# Reading a minibinder's interface with an SMI1/KNR4 family protein

The target is an SMI1/KNR4 family protein from Gammaproteobacteria, or possibly one domain of it: MIPFGLSPEQFRERYRRDLQRAAPGVIQRLRELLRQPLEEGLRDGEIQLFLGEDGRDAAEAWLYLNGASNRVDASDPRLFPGKALDLALGLGHAPDFDEAYFADGFGGVDLLADTLQAWFAECWWKAGGWAWPIPLWLHVHDGFGDGRGIALTERC

The starting design is a 67-residue minibinder: MKEEIIAFIREQAEKNGVSEAFKEEMISDYLFGIAVAKIEDTEELREMTKEVVRELIAEGAAEEAAQ

Modelled complex:
């Protein structure tokens, strides 16, 4: 358990340190995704980041693709309009922070959200995602953090 | 790092024969990305980025040749 006493900056850096241990694997998985062909008719996409219960569970990322003829097909591995894909980042649980970090006065959930969002955007860029040919926004679920999206491609 | 990577993109584009449009779009995308990412410039990152550029240009060249 990490005792209460870190500044907001130190709290974010502690979480980032754990995320950085996973970064090589995440970058490699994102490079594999980026090599898959995009089907015709795609208009845009969104990646949503999920912090898990109270920020303690492993974070997840899901890709949602939209286009003119959205469809649902859980068995189809292709990147088609309507696709919802678990990016399966393989992240572990968040650091075991003291509950005090999640009190209203400190705002730990929003700090974790901001840190995760910035870190994922870095991984996306390092994997070559900047060249992806459709608009793609990155958000944290439910507007946690500063509530702003990050444009992952110039097409946004 | 930015100038080094842009020069590398131009070098790879010439070597592989991708279109001028493809090259200029990639440079524009890269400049956008580096402005957003706020990533610390290291030699390791520069080498990783060059590897990505090689892969993207090789894919683009193959795609353009198939058209």
């Amino acid at each position: 358990m990490i005792p209460f006493g870190l500044s907001p900056e130190q709290f974010r850096e502690r979480y980032r340190r754990d995320l950085q241990r996973a970064a090589p694997g995440v970058i490699q998985r994102l490079r594999e995704l980026l090599r898959q062909p995009l089907e015709e008719g795609l208009r845009d996409g969104e990646i949503q980041l999920f912090l898990g219960e109270d920020g303690r569970d492993a974070a997840e990322a899901w890709l949602y693709l939209n286009g003119a003829s959205n469809r649902v097909d859980a068995s189809d591995p292709r990147l088609f309009p309507g696709k919802a894909l678990d990016l399966a980042l393989g992240l572990g649980h968040a650091p075991d922070f003291d509950e005090a970090y999640f009190a209203d006065g400190f705002g730990g959930v929003d700090l974790l959200a901001d840190t995760l969002q910035a870190w994922f955007a870095e991984c996306w860029w390092k994997a070559g995602g900047w060249a992806w040919p459709i608009p793609l926004w990155l958000h944290v679920h439910d507007g946690f953090g500063d509530g702003r999206g990050i444009a992952l491609t110039e097409r946004c | 790092m930015k100038e080094e990577i842009i020069a590398f993109i131009r070098e790879q584009a010439e070597k592989n024969g991708v279109s001028e449009a493809f090259k200029e779009e990639m440079i524009s995308d890269y400049l956008f990305g580096i402005a957003v990412a706020k990533i610390e410039d290291t030699e390791e990152l520069r080498e990783m980025t060059k590897e990505v550029v090689r892969e993207l240009i090789a894919e683009g060249a193959a795609e353009e040749a198939a058209q």

The site on the target includes the helical residues I27, R31, R35, A121, E122, W125, K126, A127, W130 and A131, and the loop residues G128, I150, A151, T153, E154 and R155. It thus offers aromatic rings, small side chains and charges of both signs. The binder faces it mainly with helices 2 and 3 and the loop between them.

All structures and effects on binding described here are computed rather than measured. Each step changes the best design so far, called the parent, and is compared with it. Changes always refer to binder residues.

## Step 1: E25L

Problem: What happens when E25L replaces a glutamate in helix 2 with leucine?

Solution: The change is predicted to be neutral, and the starting design remains the parent. E25 packs against the target's R155 and forms a salt bridge with it. Leucine keeps the packing but has no charge to pair with the arginine. This suggests that the salt bridge adds little, or that nonpolar contact makes up for it.

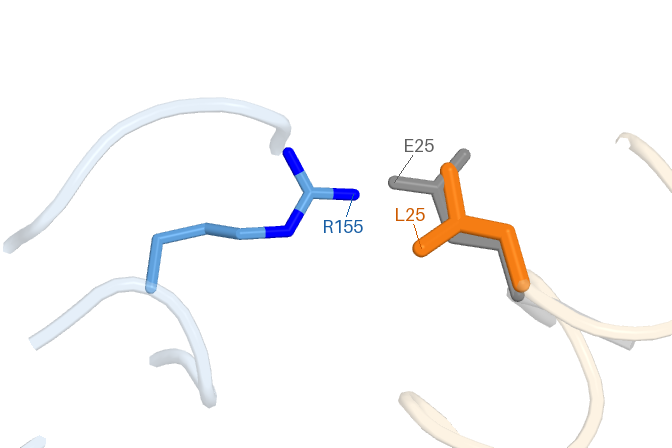
E25L beside the target's R155, with the old side chain in gray, the new one in orange and target residues in blue. Throughout, dashed lines are the polar contacts of just the one model drawn; the text counts only contacts that most of the models share.

## Step 2: L56I

Problem: L56I exchanges a leucine in helix 3 for its isomer. Does the position of the branch matter?

Solution: The variant ranks about the same, so the parent keeps leucine. L56 lies against the target's W130 and A131, whereas isoleucine reaches only W130. A hydrophobic side chain on the tryptophan seems to be enough, with the alanine contact dispensable.

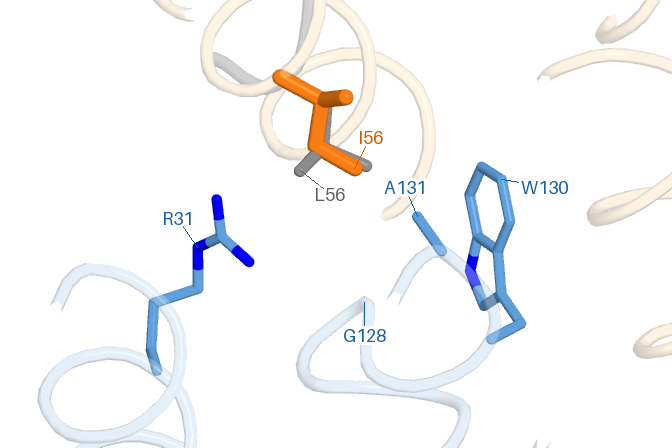
L56I with the target's R31, G128, W130 and A131.

## Step 3: S28R

Problem: How does the design respond to S28R, which puts a long, positive side chain in helix 2?

Solution: Predicted affinity is essentially unchanged, and serine stays. S28 makes a hydrogen bond to the target's E154. Arginine might be expected to pair with that glutamate, but it only packs against it, and the backbone hydrogen bond between the binder's D29 and E154 disappears. Placing opposite charges near each other does not guarantee a salt bridge.

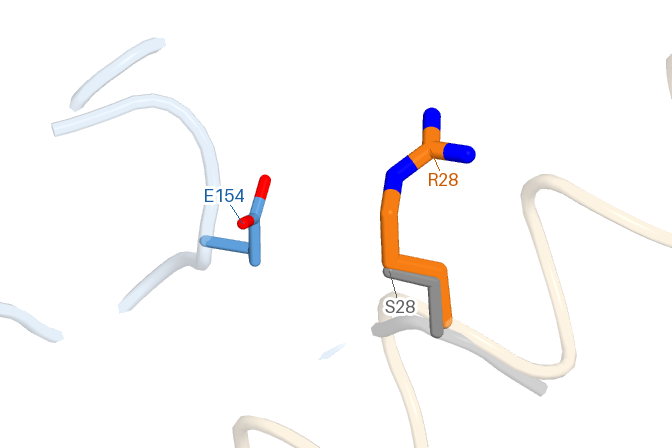
S28R next to the target's E154.

## Step 4: I34T

Problem: I34T trades an isoleucine in helix 2 for the smaller, more polar threonine. What follows?

Solution: This change is predicted to strengthen binding, and T34 enters the parent. Both residues pack against the target's W125, so the contacts do not explain the gain. Threonine keeps isoleucine's branching near the backbone while shedding bulk and adding a hydroxyl group, and either difference could suit the space beside the ring.

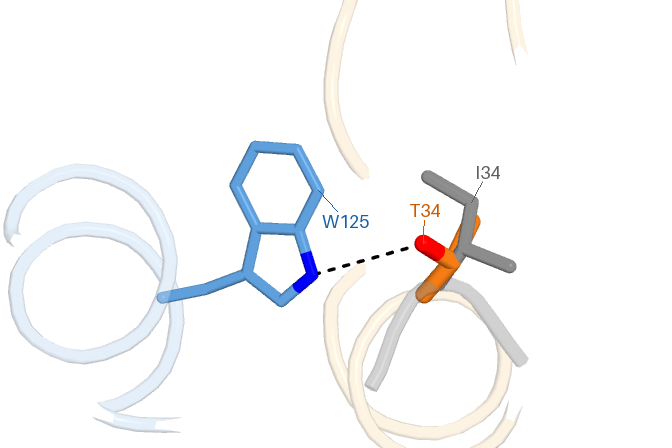
I34T alongside the target's W125.

## Step 5: L45F

Problem: What does L45F do by introducing an aromatic ring into helix 3?

Solution: Predicted affinity falls sharply, and the change is discarded. L45 rests on the target's W125 and K126, but phenylalanine retains only K126. Farther along the helix, the binder's L56 loses its packing on W130. A plausible reading is that the ring is too bulky here and disturbs how helix 3 sits against the tryptophans.

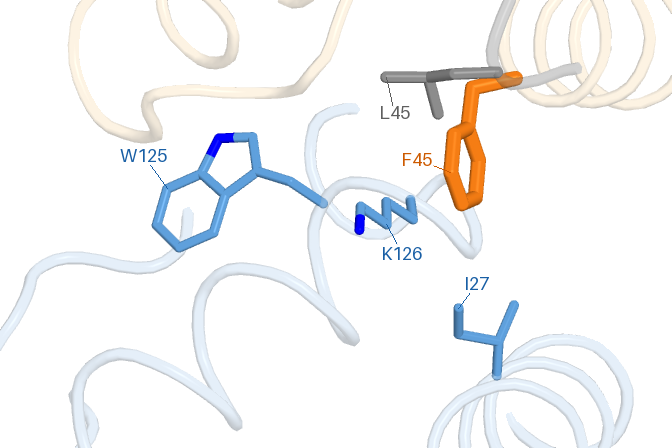
L45F with the target's I27, W125 and K126.

## Step 6: F32V and L45Y

Problem: F32V removes a ring from helix 2 while L45Y adds one to helix 3. How does the pair fare?

Solution: It ranks far worse, and neither change is kept. In the parent, the binder's F32 covers the target's A151, T153 and E154, while L45 meets W125 and K126. The variant has no reliably predicted placement on the target, so its contacts cannot be read. Lost packing at 32 and crowding at 45 are both possible causes, and this step cannot separate them.

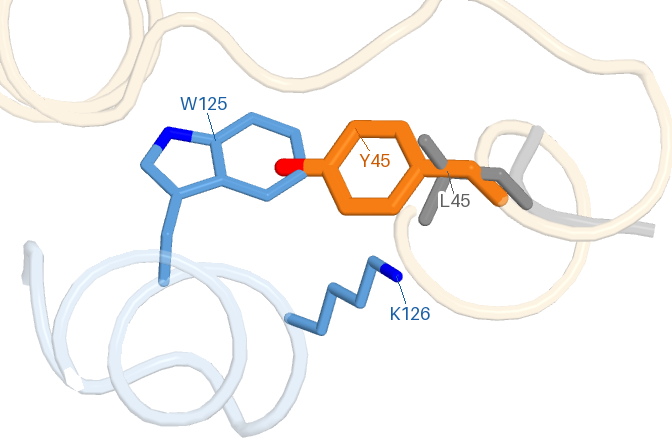
L45Y near the target's W125 and K126, with the variant laid onto the parent's pose.

## Step 7: D29N

Problem: What is the effect of D29N, which removes a charge from helix 2 while nearly preserving the side chain's shape?

Solution: The change is predicted to be beneficial and is carried forward with T34. D29 forms a salt bridge with the target's R155, but it also sits close to the negative E154. Asparagine gives up both the attraction and the repulsion, while retaining the packing on W130 and the backbone hydrogen bond to E154. Relief from the like charge probably outweighs the lost bridge, so a charged residue should be judged against all its neighbours.

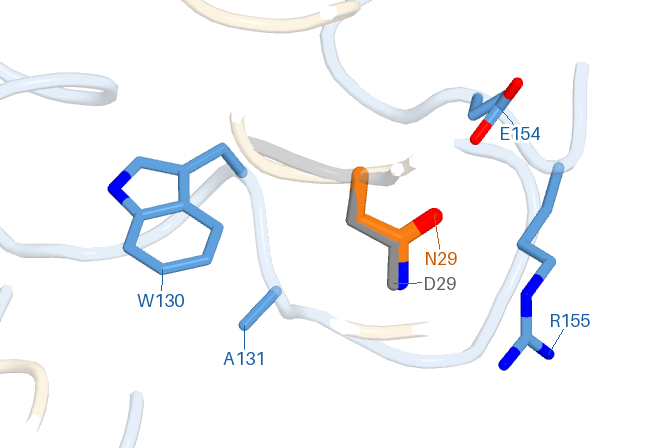
D29N among the target's W130, A131, E154 and R155.

## Step 8: V36I

Problem: V36I lengthens a side chain in helix 2 by one carbon. What does that do?

Solution: Predicted affinity falls, so valine stays. V36 only grazes the target's I150 and A151. Isoleucine gains no firmer hold, brushing A151 alone, and the binder's F32 loses its packing on that alanine. The added bulk may interfere with a neighbour's fit.

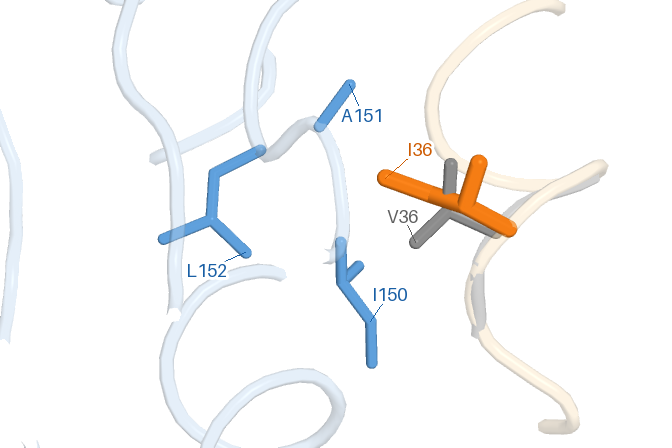
V36I with the target's I150, A151 and L152.

## Step 9: E55A

Problem: How does the binder fare when E55A cuts a glutamate in helix 3 back to alanine?

Solution: The change is predicted to weaken binding and is set aside. E55 forms salt bridges with the target's R31 and R35, while alanine makes no lasting contact with the target. Alanine suits helices well, so the lost charge pairing is the likelier cause. Compared with D29, this acidic residue seems better matched to its surroundings.

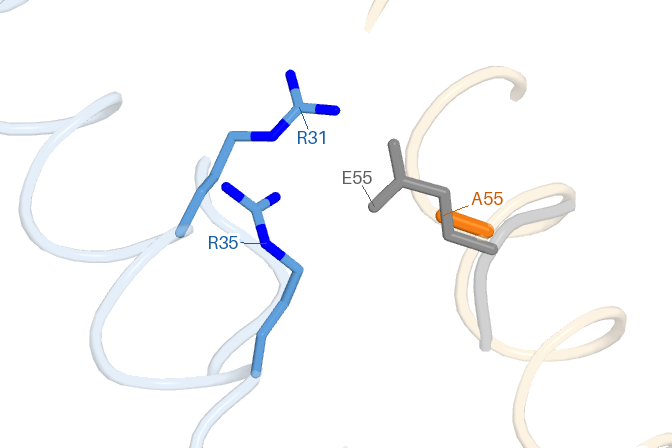
E55A opposite the target's R31 and R35.

## Step 10: L45Y

Problem: What happens when L45Y is made by itself in helix 3 of the current parent?

Solution: It is predicted to be strongly deleterious, and the parent retains L45. Like phenylalanine, tyrosine keeps leucine's contact with the target's K126 but loses W125. The binder's M48 gains packing on the target's I27, which evidently does not compensate. Both rings point to limited room at position 45. Tyrosine could also account for the result of step 6, leaving the effect of F32V unknown.

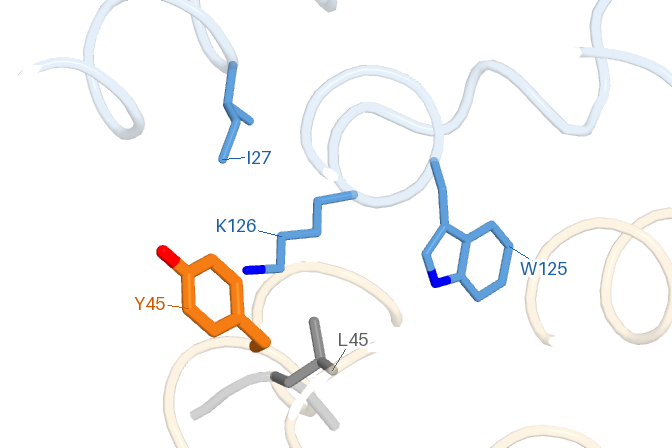
L45Y with the target's I27, W125 and K126.

## Step 11: E55S

Problem: E55S places a small polar residue in helix 3. How does serine compare with glutamate?

Solution: The variant ranks far worse, so E55 remains. Serine holds no steady contact with the target, and the salt bridges to R31 and R35 vanish. This time the binder's E51 also loses its bridge to R31, which may explain why the penalty exceeds that of alanine. Polarity alone appears to be no substitute for glutamate's reach and charge.

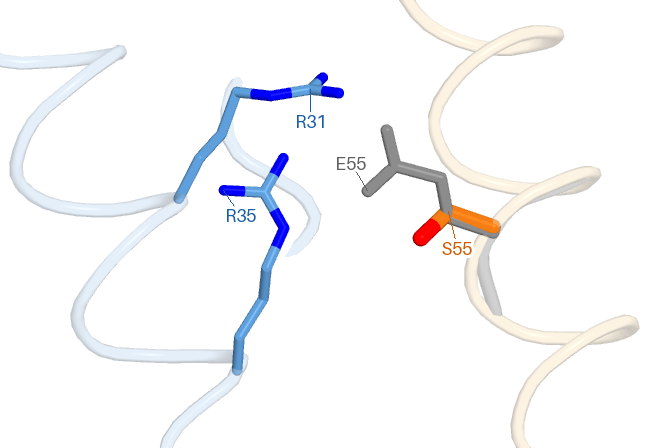
E55S facing the target's R31 and R35.

## Step 12: L45V and V52I

Problem: Within helix 3, L45V shortens one side chain and V52I lengthens another. What is the combined effect?

Solution: Predicted affinity rises, and both changes join T34 and N29 in the parent. V45 keeps the target's W125 and lets go of K126, the reverse of what the aromatic residues do. V52 only skims the target's R31, K126, A127, G128 and W130, whereas I52 settles against A127 and G128. Meanwhile the binder's L56 loses contact with A131. Either change could improve the fit of the helix, and this step alone credits neither.

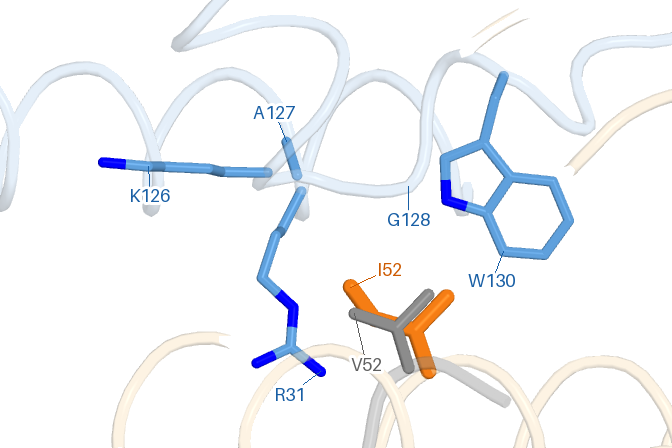
V52I with the target's R31, K126, A127, G128 and W130.

## Step 13: G33Q

Problem: What comes of G33Q, which gives a glycine in helix 2 a long polar side chain?

Solution: Binding is predicted to weaken greatly, and glycine stays. In the parent, G33 makes only light contact with the target's W125 and W130. With glutamine, no dependable bound arrangement emerges. Glycine probably lets the helix approach the tryptophans closely, so a residue with little contact can still matter through the room it leaves.

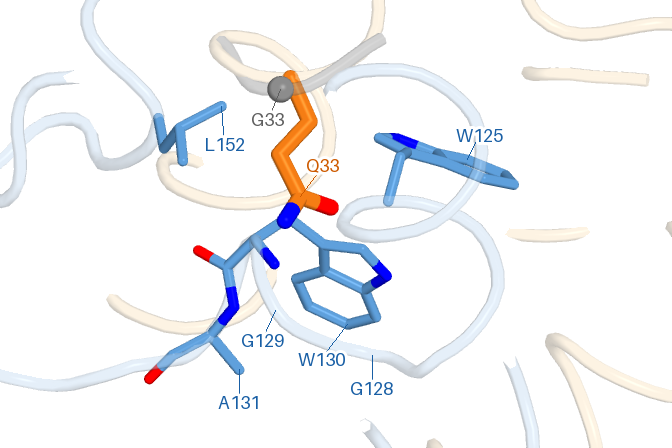
G33Q near the target's W125, G128, G129, W130, A131 and L152, with the variant laid onto the parent's pose.

## Step 14: I52V

Problem: I52V restores the original residue in helix 3 while V45 stays in place. What difference does it make?

Solution: The change is predicted to be neutral, so the parent keeps I52. Valine still packs on the target's G128 but loses A127, and the binder's L56 regains A131. Because this variant carries V45 without I52 and ranks about as well, the gain in step 12 most likely comes from L45V.

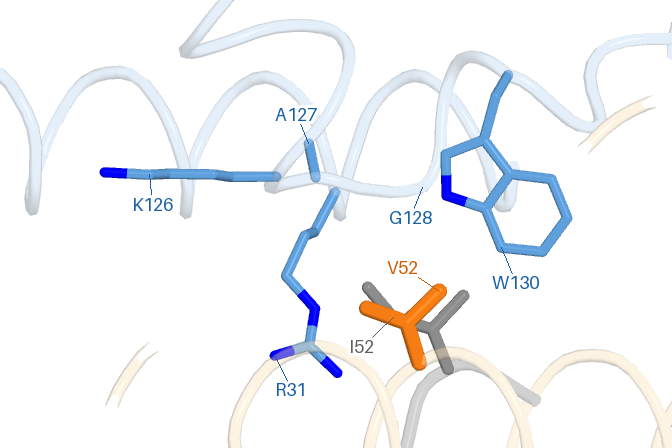
I52V with the target's R31, K126, A127, G128 and W130.

## Step 15: L56N

Problem: L56N replaces a leucine in helix 3 with a polar residue of similar size. How does it rank?

Solution: It ranks far worse and is dropped. L56 packs on the target's W130, but asparagine loses that contact and only brushes A131, and the binder shifts on the target. Since isoleucine is tolerated in step 2, the position appears to need hydrophobic contact with the tryptophan more than one exact shape.

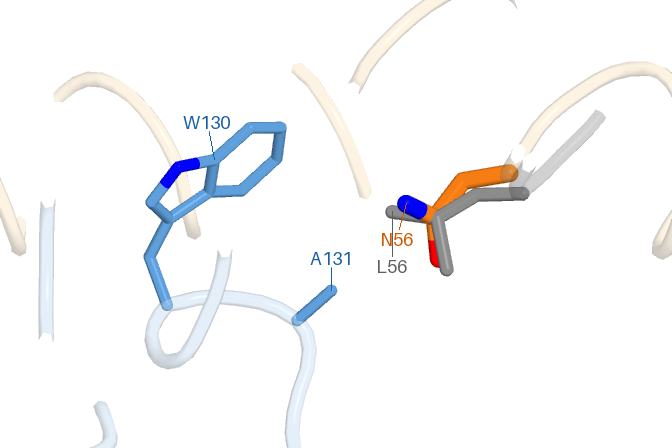
L56N beside the target's W130 and A131.

## Step 16: G33I and I39F

Problem: What results from combining G33I in helix 2 with I39F in the loop that follows?

Solution: Predicted affinity falls steeply, and the parent stands. There, the binder's G33 lies lightly against the target's W125 and W130, and I39 packs on E122 and W125. The variant's position on the target is too uncertain to assign contacts. Crowding at 33 would agree with step 13, but I39F is never tested alone, so its share is unknown.

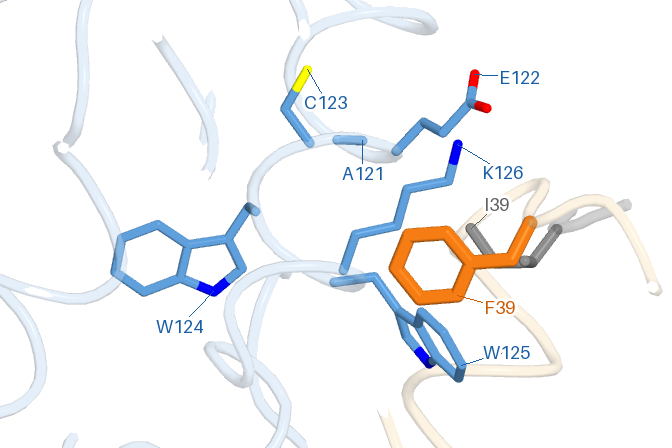
I39F near the target's A121, E122, C123, W124, W125 and K126, with the variant laid onto the parent's pose.

## The final design

The best design overall comes from step 12 and carries D29N, I34T, L45V and V52I: MKEEIIAFIREQAEKNGVSEAFKEEMISNYLFGTAVAKIEDTEEVREMTKEIVRELIAEGAAEEAAQ

It ranks far better than the starting design, and its interface is predicted with confidence. In this model the binder's T34 makes a hydrogen bond to the target's W125.

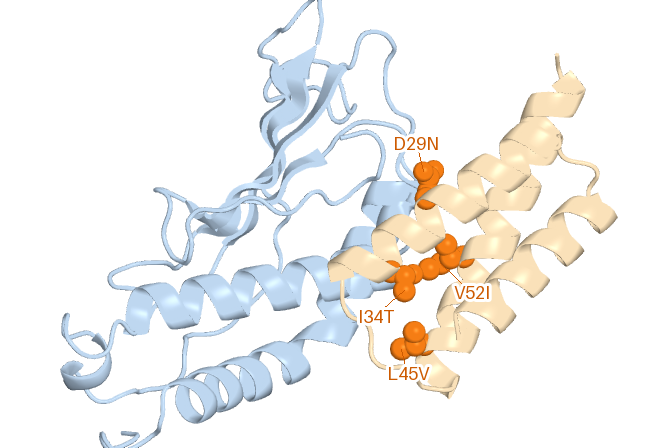
The final complex, with the target in pale blue, the binder in pale orange and the side chains that differ from the start as orange spheres.

## What this target wants

The predictions favor close, largely hydrophobic packing around the target's W125 and W130. The binder's M1, Y30, T34, A37, I39 and V45 surround W125, while M26, N29, Y30, V53 and L56 meet W130. Threonine is preferred to isoleucine at 34, and valine appears best among the residues tried at 45. Position 56 takes leucine or isoleucine, and 52 takes valine or isoleucine. F32 covers the target's A151, T153 and E154, though its importance is not tested alone.

Among polar contacts, the predictions favor glutamate at binder position 55, joined by E51, facing the target's R31 and R35. They prefer neutral asparagine at 29, near the target's E154, and tolerate the changes tried at 25 and 28. They disfavor aromatic rings at 45, extra bulk at 36, a polar residue at 56, loss of the charge at 55 and large side chains in place of G33.